Side-chain recognition between a nanobody and a response regulator receiver

Target, a response regulator receiver: MMDNRINLLVIDDDDINIFIIKKIVEKTGYNVNMVSKANGLLAIDHLKATMGQETFPHLILIDINMPVLNGWEFLETYEELNITQRVDMYMLSSSVYENDIEKAKTYAKVKGFISKPLSIERLIELFKLLEQ

Starting binder, a nanobody (VHH): EVQLVESGGGLVQPGGSLRLSCAASGFTFSLYSFAWYRQAPGKGRELVAGILTNNFTGYADSVKGRFTISRDNAKNTLYLQMNSLRPEDTAVYYCAAKDKYPSSGVSPIHWGQGTLVTVSS

Predicted structure:
């Protein structure tokens, strides 16, 4: 295991979910720098500002339904940036609609779909996958 | 129709305890995440405690160790147990709910009317 910080970006406009995720991250005991952005546009700005730096996210959790630039529009814009740095991306949703799950599979950069609420066990699993 | 009704507020001395309740109706309680927010005079609302559908909880640093959020799915009721109260805990406390499984993919936050807690010697 690297003793370096994990850079986590959470894109979600839900203050309750962001609050809970932050508390779950603290409980994992991992050294995590968590940044949250309320919409896809703010998230793209963050990615542009950190591109090529050690602060670039290792893991991005993306809510599907957001105002301004939604999760799907974020993915489209991300692909246009032609970023070659590895980042693991997962869609987060309160939705159980099969259409959203199937749509997520059409984006090659998305490694999976996670139903809210995010559990500590699932988050630790994601952190361990970053070492692969 | 979604309804959230807070109760249990009142006047209490510093160091005292109160238990707030939020009775919910008009939706499937177990499918929602809940939170308590508070708003002190002249300030914005702040998130105090949250509870997810899987019962994971989180607390603001200012109340951690003193407040406990819980829910009773059988009674459709959310609770906030507040211990070791301080004057700075004085605020209107609001129950809030958010649907985990919105049929439209977008779920607004639902608010109660608030209950006043005053901590004063």
């Amino acid at each position: 295991m690297m003793d370096n910080r994990i850079n986590l970006l959470v894109i979600d406009d839900d203050d309750i979910n962001i609050f809970i995720i932050k508390k779950i991250v603290e409980k994992t005991g991992y050294n995590v720098n968590m940044v949250s952005k309320a919409n896809g546009l703010l998230a793209i700005d963050h990615l542009k500002a950190t591109m090529g730096q050690e602060t670039f996210p290792h893991l991005i959790l993306i809510d599907i339904n957001m105002p301004v630039l939604n999760g799907w529009e974020f993915l489209e814009t991300y692909e246009e940036l032609n970023i070659t740095q590895r980042v693991d991306m997962y869609m987060l949703s309160s939705s159980v609609y099969e259409n959203d799950i199937e749509k997520a599979k059409t984006y090659a950069k998305v490694k999976g779909f996670i139903s809210k609420p995010l559990s500590i066990e699932r988050l630790i699993e994601l952190f361990k996958l970053l070492e692969q | 129709e979604v309804q959230l009704v807070e109760s249990g507020g009142g006047l209490v001395q510093p160091g005292g305890s109160l238990r707030l309740s939020c009775a919910a109706s008009g939706f499937t309680f177990s499918l929602y995440s809940f939170a308590w927010y508070r708003q002190a005079p002249g300030k914005g609302r702040e998130l105090v405690a949250g509870i997810l559908t899987n019962n994971f909880t989180g607390y603001a640093d200012s109340v951690k160790g003193r407040f406990t959020i819980s829910r009773d799915n059988a009674k459709n009721t959310l609770y906030l147990q507040m211990n070791s109260l301080r004057p700075e805990d004085t605020a209107v406390y609001y129950c809030a709910a958010k649907d985990k499984y919105p049929s439209s993919g977008v779920s607004p936050i639902h608010w109660g009317q608030g209950t006043l807690v005053t901590v004063s010697s």

The site combines a helical stretch of the target with neighbouring loops. The helical part presents hydrophobic I16, F19, I20 and I24 alongside charged K23, E26 and K27, while the loops supply acidic D13 and D14, the N65 to P67 segment, S94, Y97 and P117. In the starting nanobody, A35 rests on target I16, L47 on F19, and L52 on I20 and P117. Binder Y59 and D61 engage target K23, and CDR3 reaches target D14 and S94.

All structures and outcomes here are computed predictions, not measurements. Residues are numbered sequentially along each chain, without an antibody scheme. Every substitution is in the binder, and each design is compared with the baseline, the best design up to that point.

Design 1. G50M/K98H is predicted to be deleterious. In the baseline, G50 of CDR2 lies just against target F19 and I20, and K98 of CDR3 rests on target D14. Methionine may crowd the helix, and histidine gives up most of the positive charge beside an aspartate, but the variant cannot be placed reliably enough to check either idea.

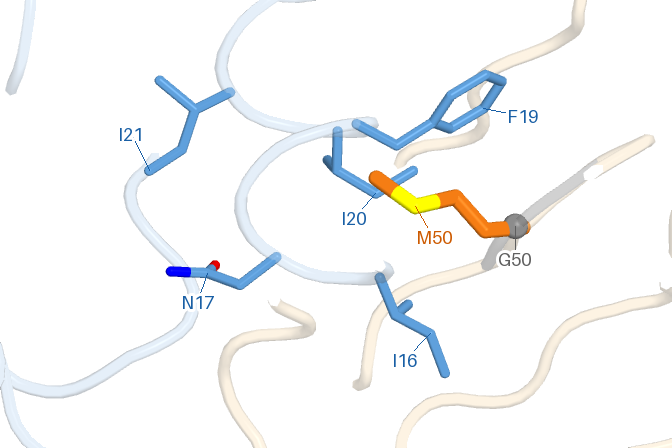
G50M overlaid on the baseline pose near target F19 and I20, with the old side chain gray, the new one orange and target residues blue. Only one of the repeated predictions is pictured each time, with dashes for its possible hydrogen bonds; the text counts only contacts that most of the models share.

Design 2. I51P/P102L/S103I scores below the baseline. Binder I51 only grazes target I20, and P102 and S103 make no lasting contact, so lost contacts explain little. The variant has no dependable pose. Adding a proline to CDR2 while removing one from CDR3 may disturb the backbone of either.

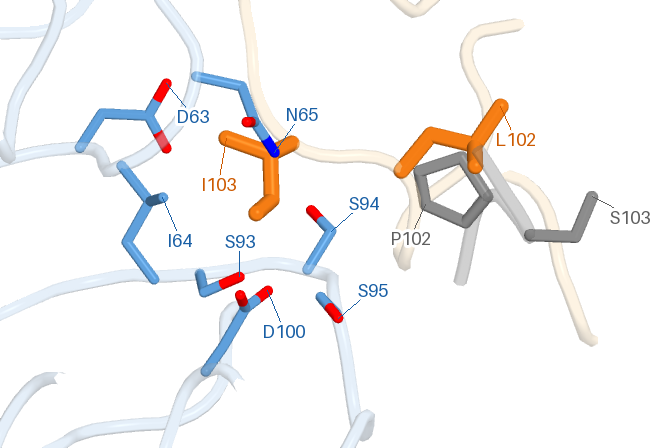
P102L/S103I overlaid on the baseline pose near target N65, S94 and S95.

Design 3. With A35Y/G58W, computed binding goes down. A35 of CDR1 sits against target I16, and G58 of CDR2 skims target F19, I20 and K23. No reliable complex emerges, plausibly because two large aromatic rings cannot fit where small residues approach the helix.

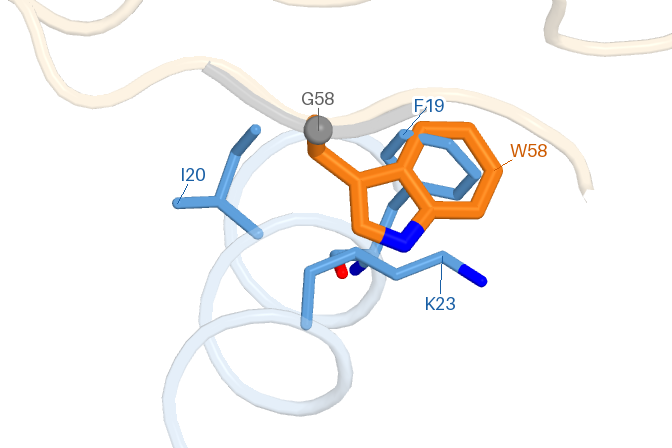
G58W overlaid on the baseline pose beside target F19, I20 and K23.

Design 4. N54H/D99N is predicted to be neutral, and the starting sequence remains the baseline. Histidine at CDR2 position 54 leans on target P117 as asparagine does, and neither residue at CDR3 position 99 holds a steady contact. The proline appears to accept either polar neighbour.

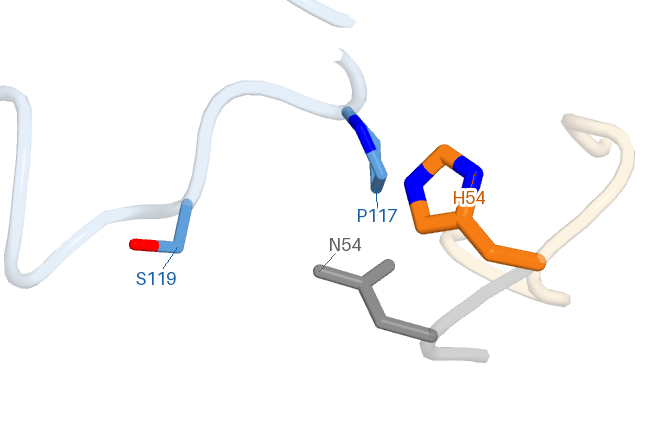
N54H beside target P117 and S119.

Design 5. K100Q/S104G scores far above the baseline and replaces it. CDR3 position 100 keeps its backbone hydrogen bond to target S94, position 104 has no steady contact before or after, and binder V106 newly settles on target M66. Removing a positive charge near target K116 may relieve repulsion, and glycine may let the loop bend toward M66. The two effects cannot be separated.

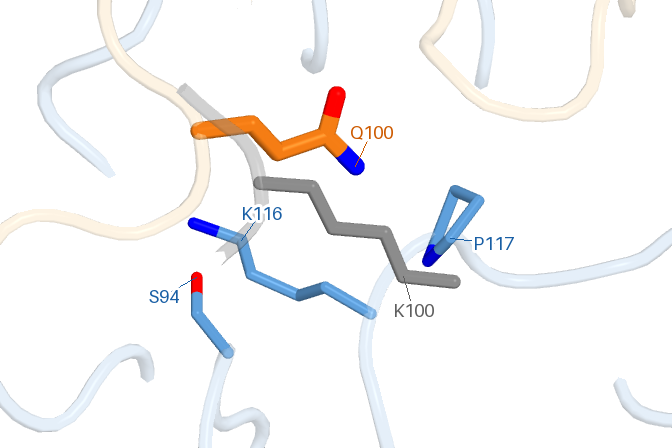
K100Q among target S94, K116 and P117.

Design 6. K98R/S103R is predicted to be beneficial, and both substitutions are carried forward. Where lysine simply lies against target D14, R98 also forms salt bridges with D13 and D14 and a hydrogen bond to the D13 backbone. Its broad guanidinium group can serve several acceptors at once, which suits adjacent aspartates. R103 only brushes target Y97, making R98 the likelier contributor, although it is not tested alone.

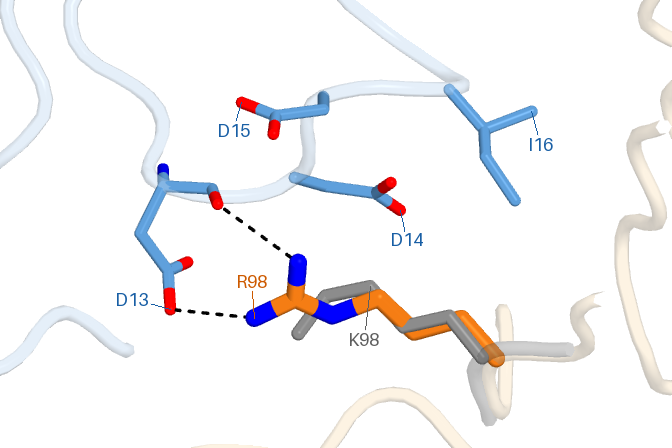
K98R beside target D13, D14, D15 and I16.

Design 7. F34I/A35M/R98Y sends computed binding sharply down. Tyrosine cannot reproduce the salt bridges of R98 to target D13 and D14, and methionine adds bulk where A35 already meets target I16, which F34 touches only lightly. Lost charge pairing and crowding are both plausible, but there is no trustworthy pose to inspect.

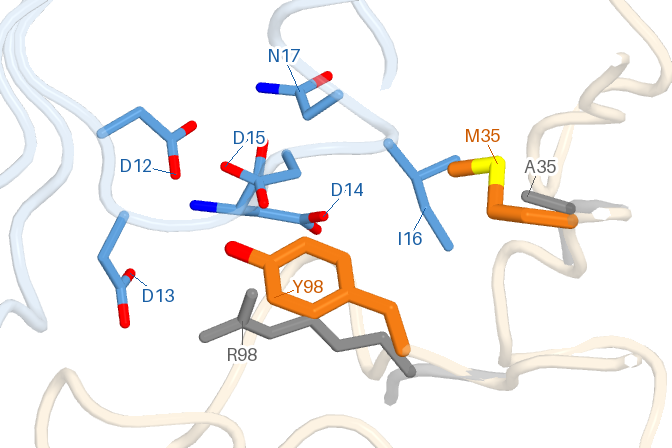
A35M/R98Y overlaid on the baseline pose near target D13, D14 and I16.

Design 8. T57P/Q100E scores level with the baseline and is not kept. CDR2 position 57 stays marginal, still grazing target I20 though no longer K27. E100 loses the backbone hydrogen bond to target S94 and lies loosely by S94, K116 and P117. Attraction between glutamate and the target lysine may offset that loss.

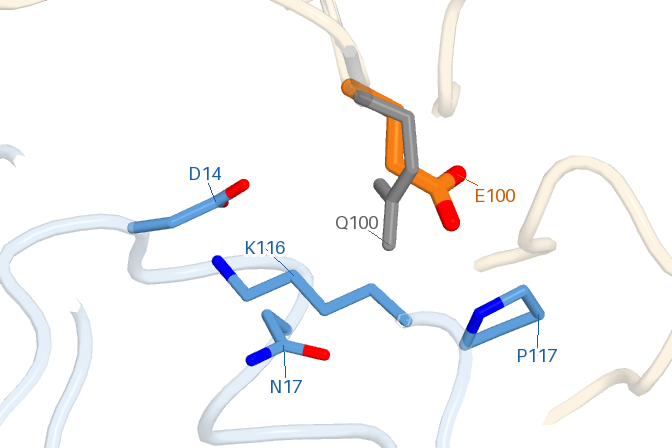
Q100E near target D14, N17, K116 and P117.

Design 9. R98K/Y101W is expected to give a much weaker binder. Lysine retains contact with target D14 but loses the salt bridges and the bond to the D13 backbone. W101 in CDR3 covers target S95 as well as S94, and binder Q100 gains a hydrogen bond to D14, yet neither compensates. Loss of the arginine network probably contributes, though the larger ring may carry its own cost.

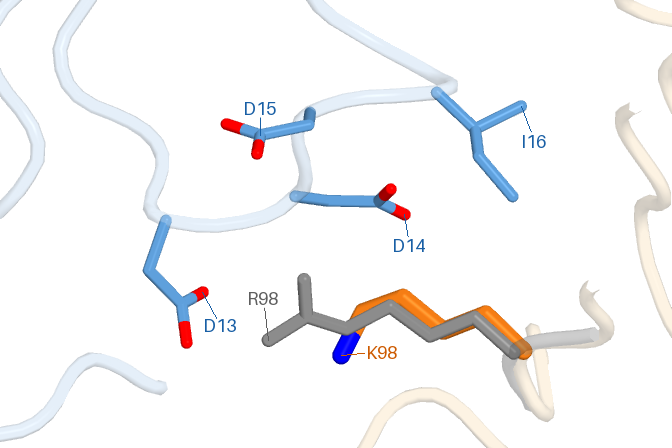
R98K beside target D13, D14, D15 and I16.

Design 10. With F34M/P102I, the modelled interface deteriorates greatly. Position 34 still skims target I16, while the light contact of position 102 shifts from target S94 to N65. Elsewhere, binder V106 loses its hold on target M66. Proline restricts backbone rotation, so P102 may help shape CDR3 to deliver V106, although an effect of F34M is equally open.

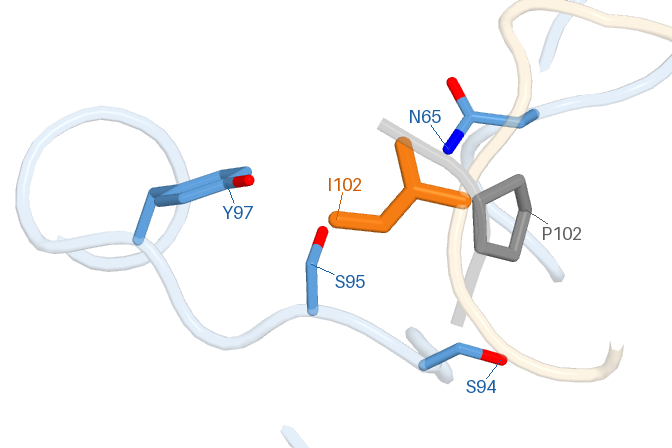
P102I near target N65, S94, S95 and Y97.

Design 11. G50I/F56L scores far below the baseline. The nanobody adopts a different pose: I50 presses on target D15 and F19, and position 56 leaves target I24 and S119 for F19 and K23. As in design 1, the inference is that the original arrangement has little room for a bulky side chain at position 50.

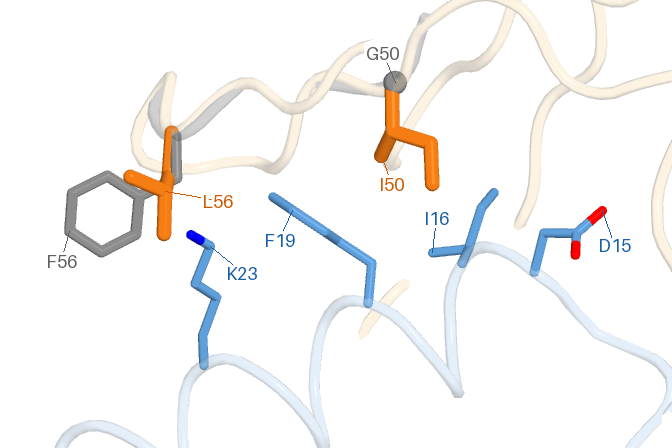
G50I/F56L near target D15, F19 and K23, with the baseline binder overlaid on the variant's pose.

Design 12. N54M/Y101S/V106L is predicted to be strongly deleterious. M54 lets go of target P117, the short S101 hardly reaches target S94, and L106 lies on D13 and D14 instead of M66 and P67, a poor chemical match for a hydrocarbon side chain. Binder R98 also loses its bond to the D13 backbone, and F56 trades target I24 for P117. New contacts from Q100 to target D14 and from P102 to target S95 do not make up the difference.

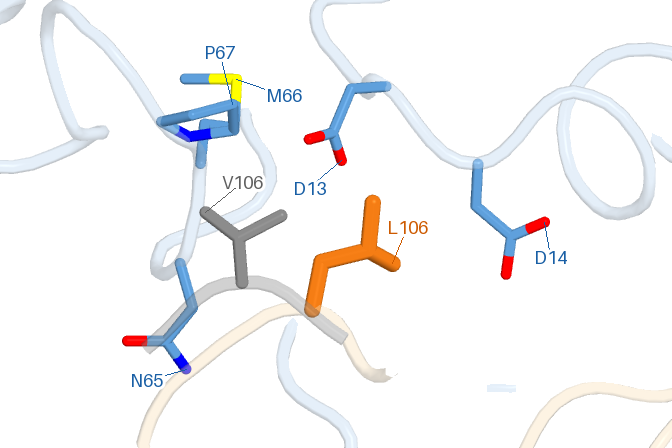
V106L with target D13, D14, M66 and P67.

Design 13. For G50L/L52V/V106Y, computed binding falls steeply. Leucine fills the space beside target F19 and I20, valine shortens the CDR2 side chain that spans target I20 and P117, and tyrosine replaces a compact contact with target M66 and P67. Any of these could spoil the fit, and no credible pose is available to distinguish them.

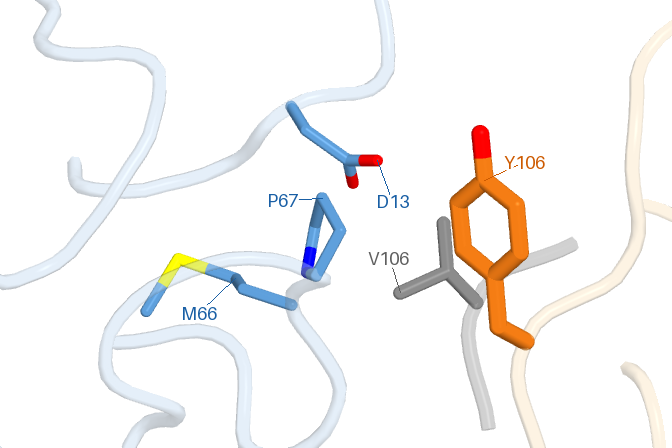
V106Y near target D13, M66 and P67.

Design 14. F34H/R98H scores far below the baseline. Histidine is shorter than arginine and mostly uncharged, so it is unlikely to sustain the salt bridges to target D13 and D14. It also makes position 34 more polar at the edge of target I16. Both explanations rest on the baseline contacts, since the variant's placement is uncertain.

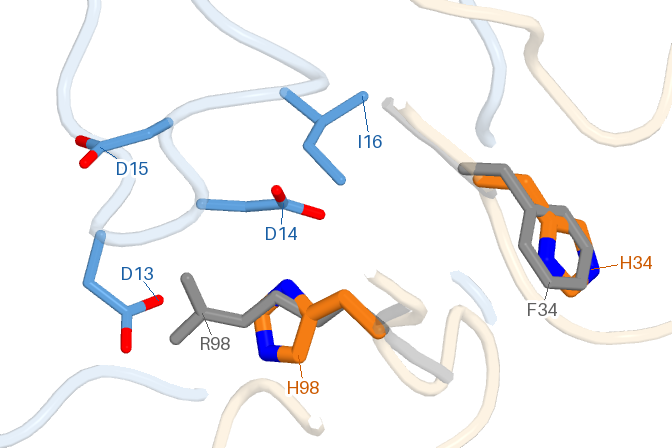
F34H/R98H near target D13, D14 and I16.

Design 15. T53V/T57S/R98N is expected to yield a weaker binder. In CDR2, V53 makes firmer contact with target P117 and S57 remains peripheral beside target I20. N98 offers a hydrogen bond to target D14 in place of the whole arginine network. A short, neutral donor seems only a partial substitute at this acidic patch.

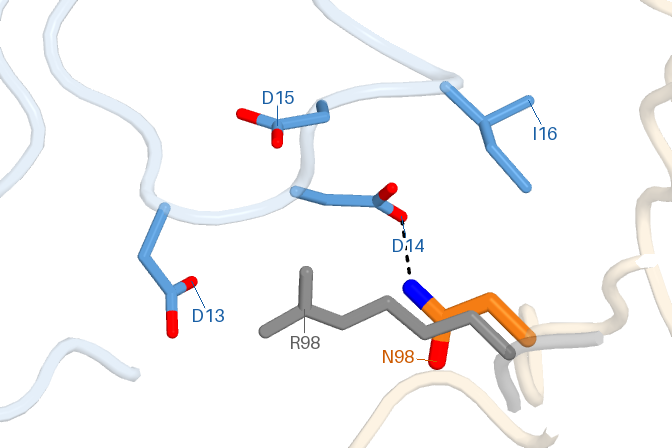
R98N beside target D13, D14, D15 and I16.

Design 16. With F34Q/L52I/G104A, the modelled interface deteriorates. Q34 still grazes target I16, I52 keeps the contacts with target I20 and P117, and A104 loses only a faint touch on target N65. These small differences do not explain the result, though reduced backbone freedom at position 104 is one possibility.

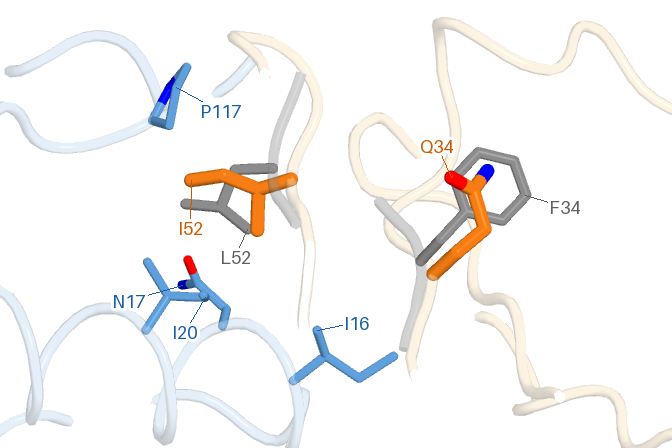
F34Q/L52I near target I16, N17, I20 and P117.

Design 17. With F56T/Q100E/Y101Q, computed binding goes up, and this design becomes the baseline. T56 sits on target I20, whereas phenylalanine lies over I24 and S119. E100 keeps the backbone hydrogen bond to target S94, and Q101 rests on that serine as tyrosine does, so neither aromatic ring appears necessary. Q100E also occurs in the neutral design 8, which hints that the gain involves position 56 or 101 without isolating either.

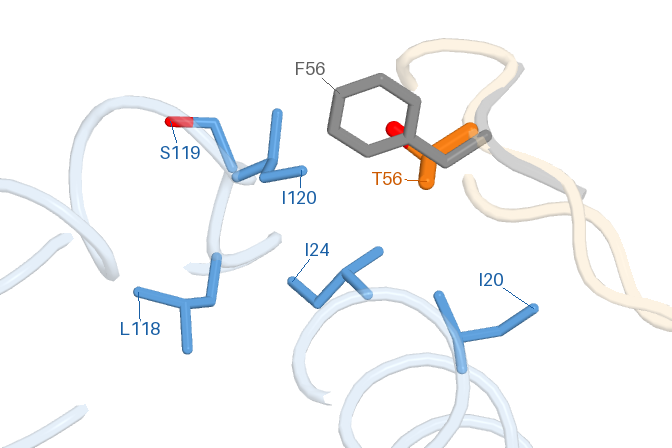
F56T near target I20, I24 and S119.

Design 18. R98K/E100Q/V106P leaves computed binding about unchanged, and the baseline stands. K98 stays against target D14 but loses the salt bridge and the contacts with D13. Q100 adds a hydrogen bond to D14 while keeping its bond to target S94, and P106 retains target P67 without M66. The new bond may compensate in part, but it also forms in design 9, so the cost of lysine seems to depend on the surrounding residues.

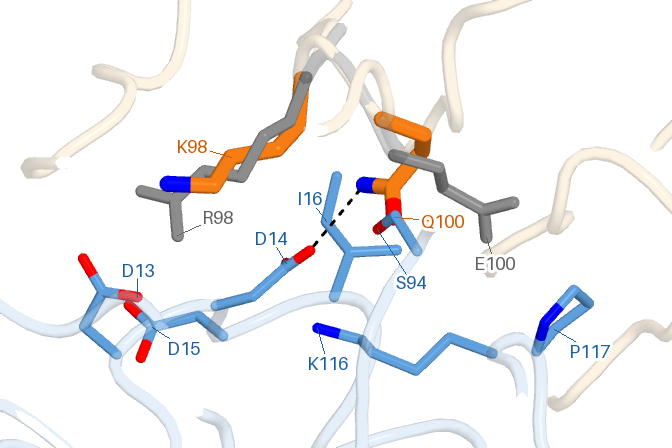
R98K/E100Q with target D13, D14, S94 and K116.

The best design overall is design 17: EVQLVESGGGLVQPGGSLRLSCAASGFTFSLYSFAWYRQAPGKGRELVAGILTNNTTGYADSVKGRFTISRDNAKNTLYLQMNSLRPEDTAVYYCAARDEQPRGGVSPIHWGQGTLVTVSS

It carries F56T/K98R/K100E/Y101Q/S103R/S104G and scores far above the starting nanobody. Its interface is predicted with moderate confidence.

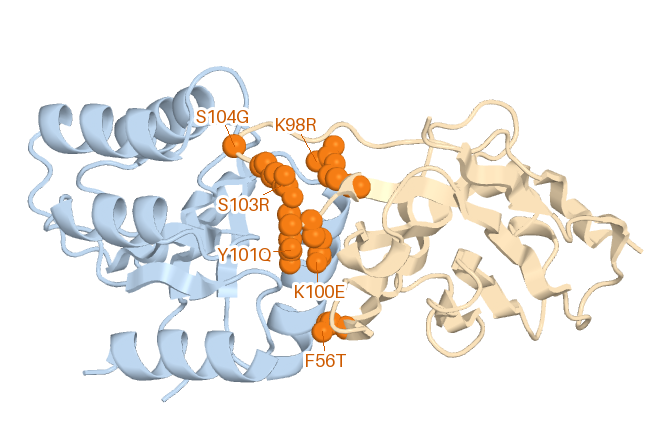
The final complex, with the target pale blue, the binder pale orange and side chains that differ from the start as orange spheres.

Along the target helix, the predictions favor a close, largely hydrophobic fit. Binder A35, L47 and I109 meet target I16, L47 also covers F19, L52 and T56 meet I20, and L52 and N54 rest on the nearby P117. Target K23 takes a backbone hydrogen bond from binder Y59 and a salt bridge from D61, although D61 also lies near the like charge of target E26, and neither binder position is varied. Positions 35, 50 and 58 are best kept small, since every design that enlarges them scores lower.

At the target loops, the predictions favor arginine at binder position 98 against D13 and D14, with lysine tolerated in one combination. They favor glutamine or glutamate over lysine at position 100 beside target S94 and K116, a residue at 101 that reaches S94, such as glutamine, and a compact nonpolar residue at 106 against target M66 and P67. Substitutions to avoid include uncharged residues at 98, larger ones at 106, and replacements of F34, P102 or G104, which may support the binder's shape despite little direct contact. Every design changes several residues, so each preference is inferred from combinations.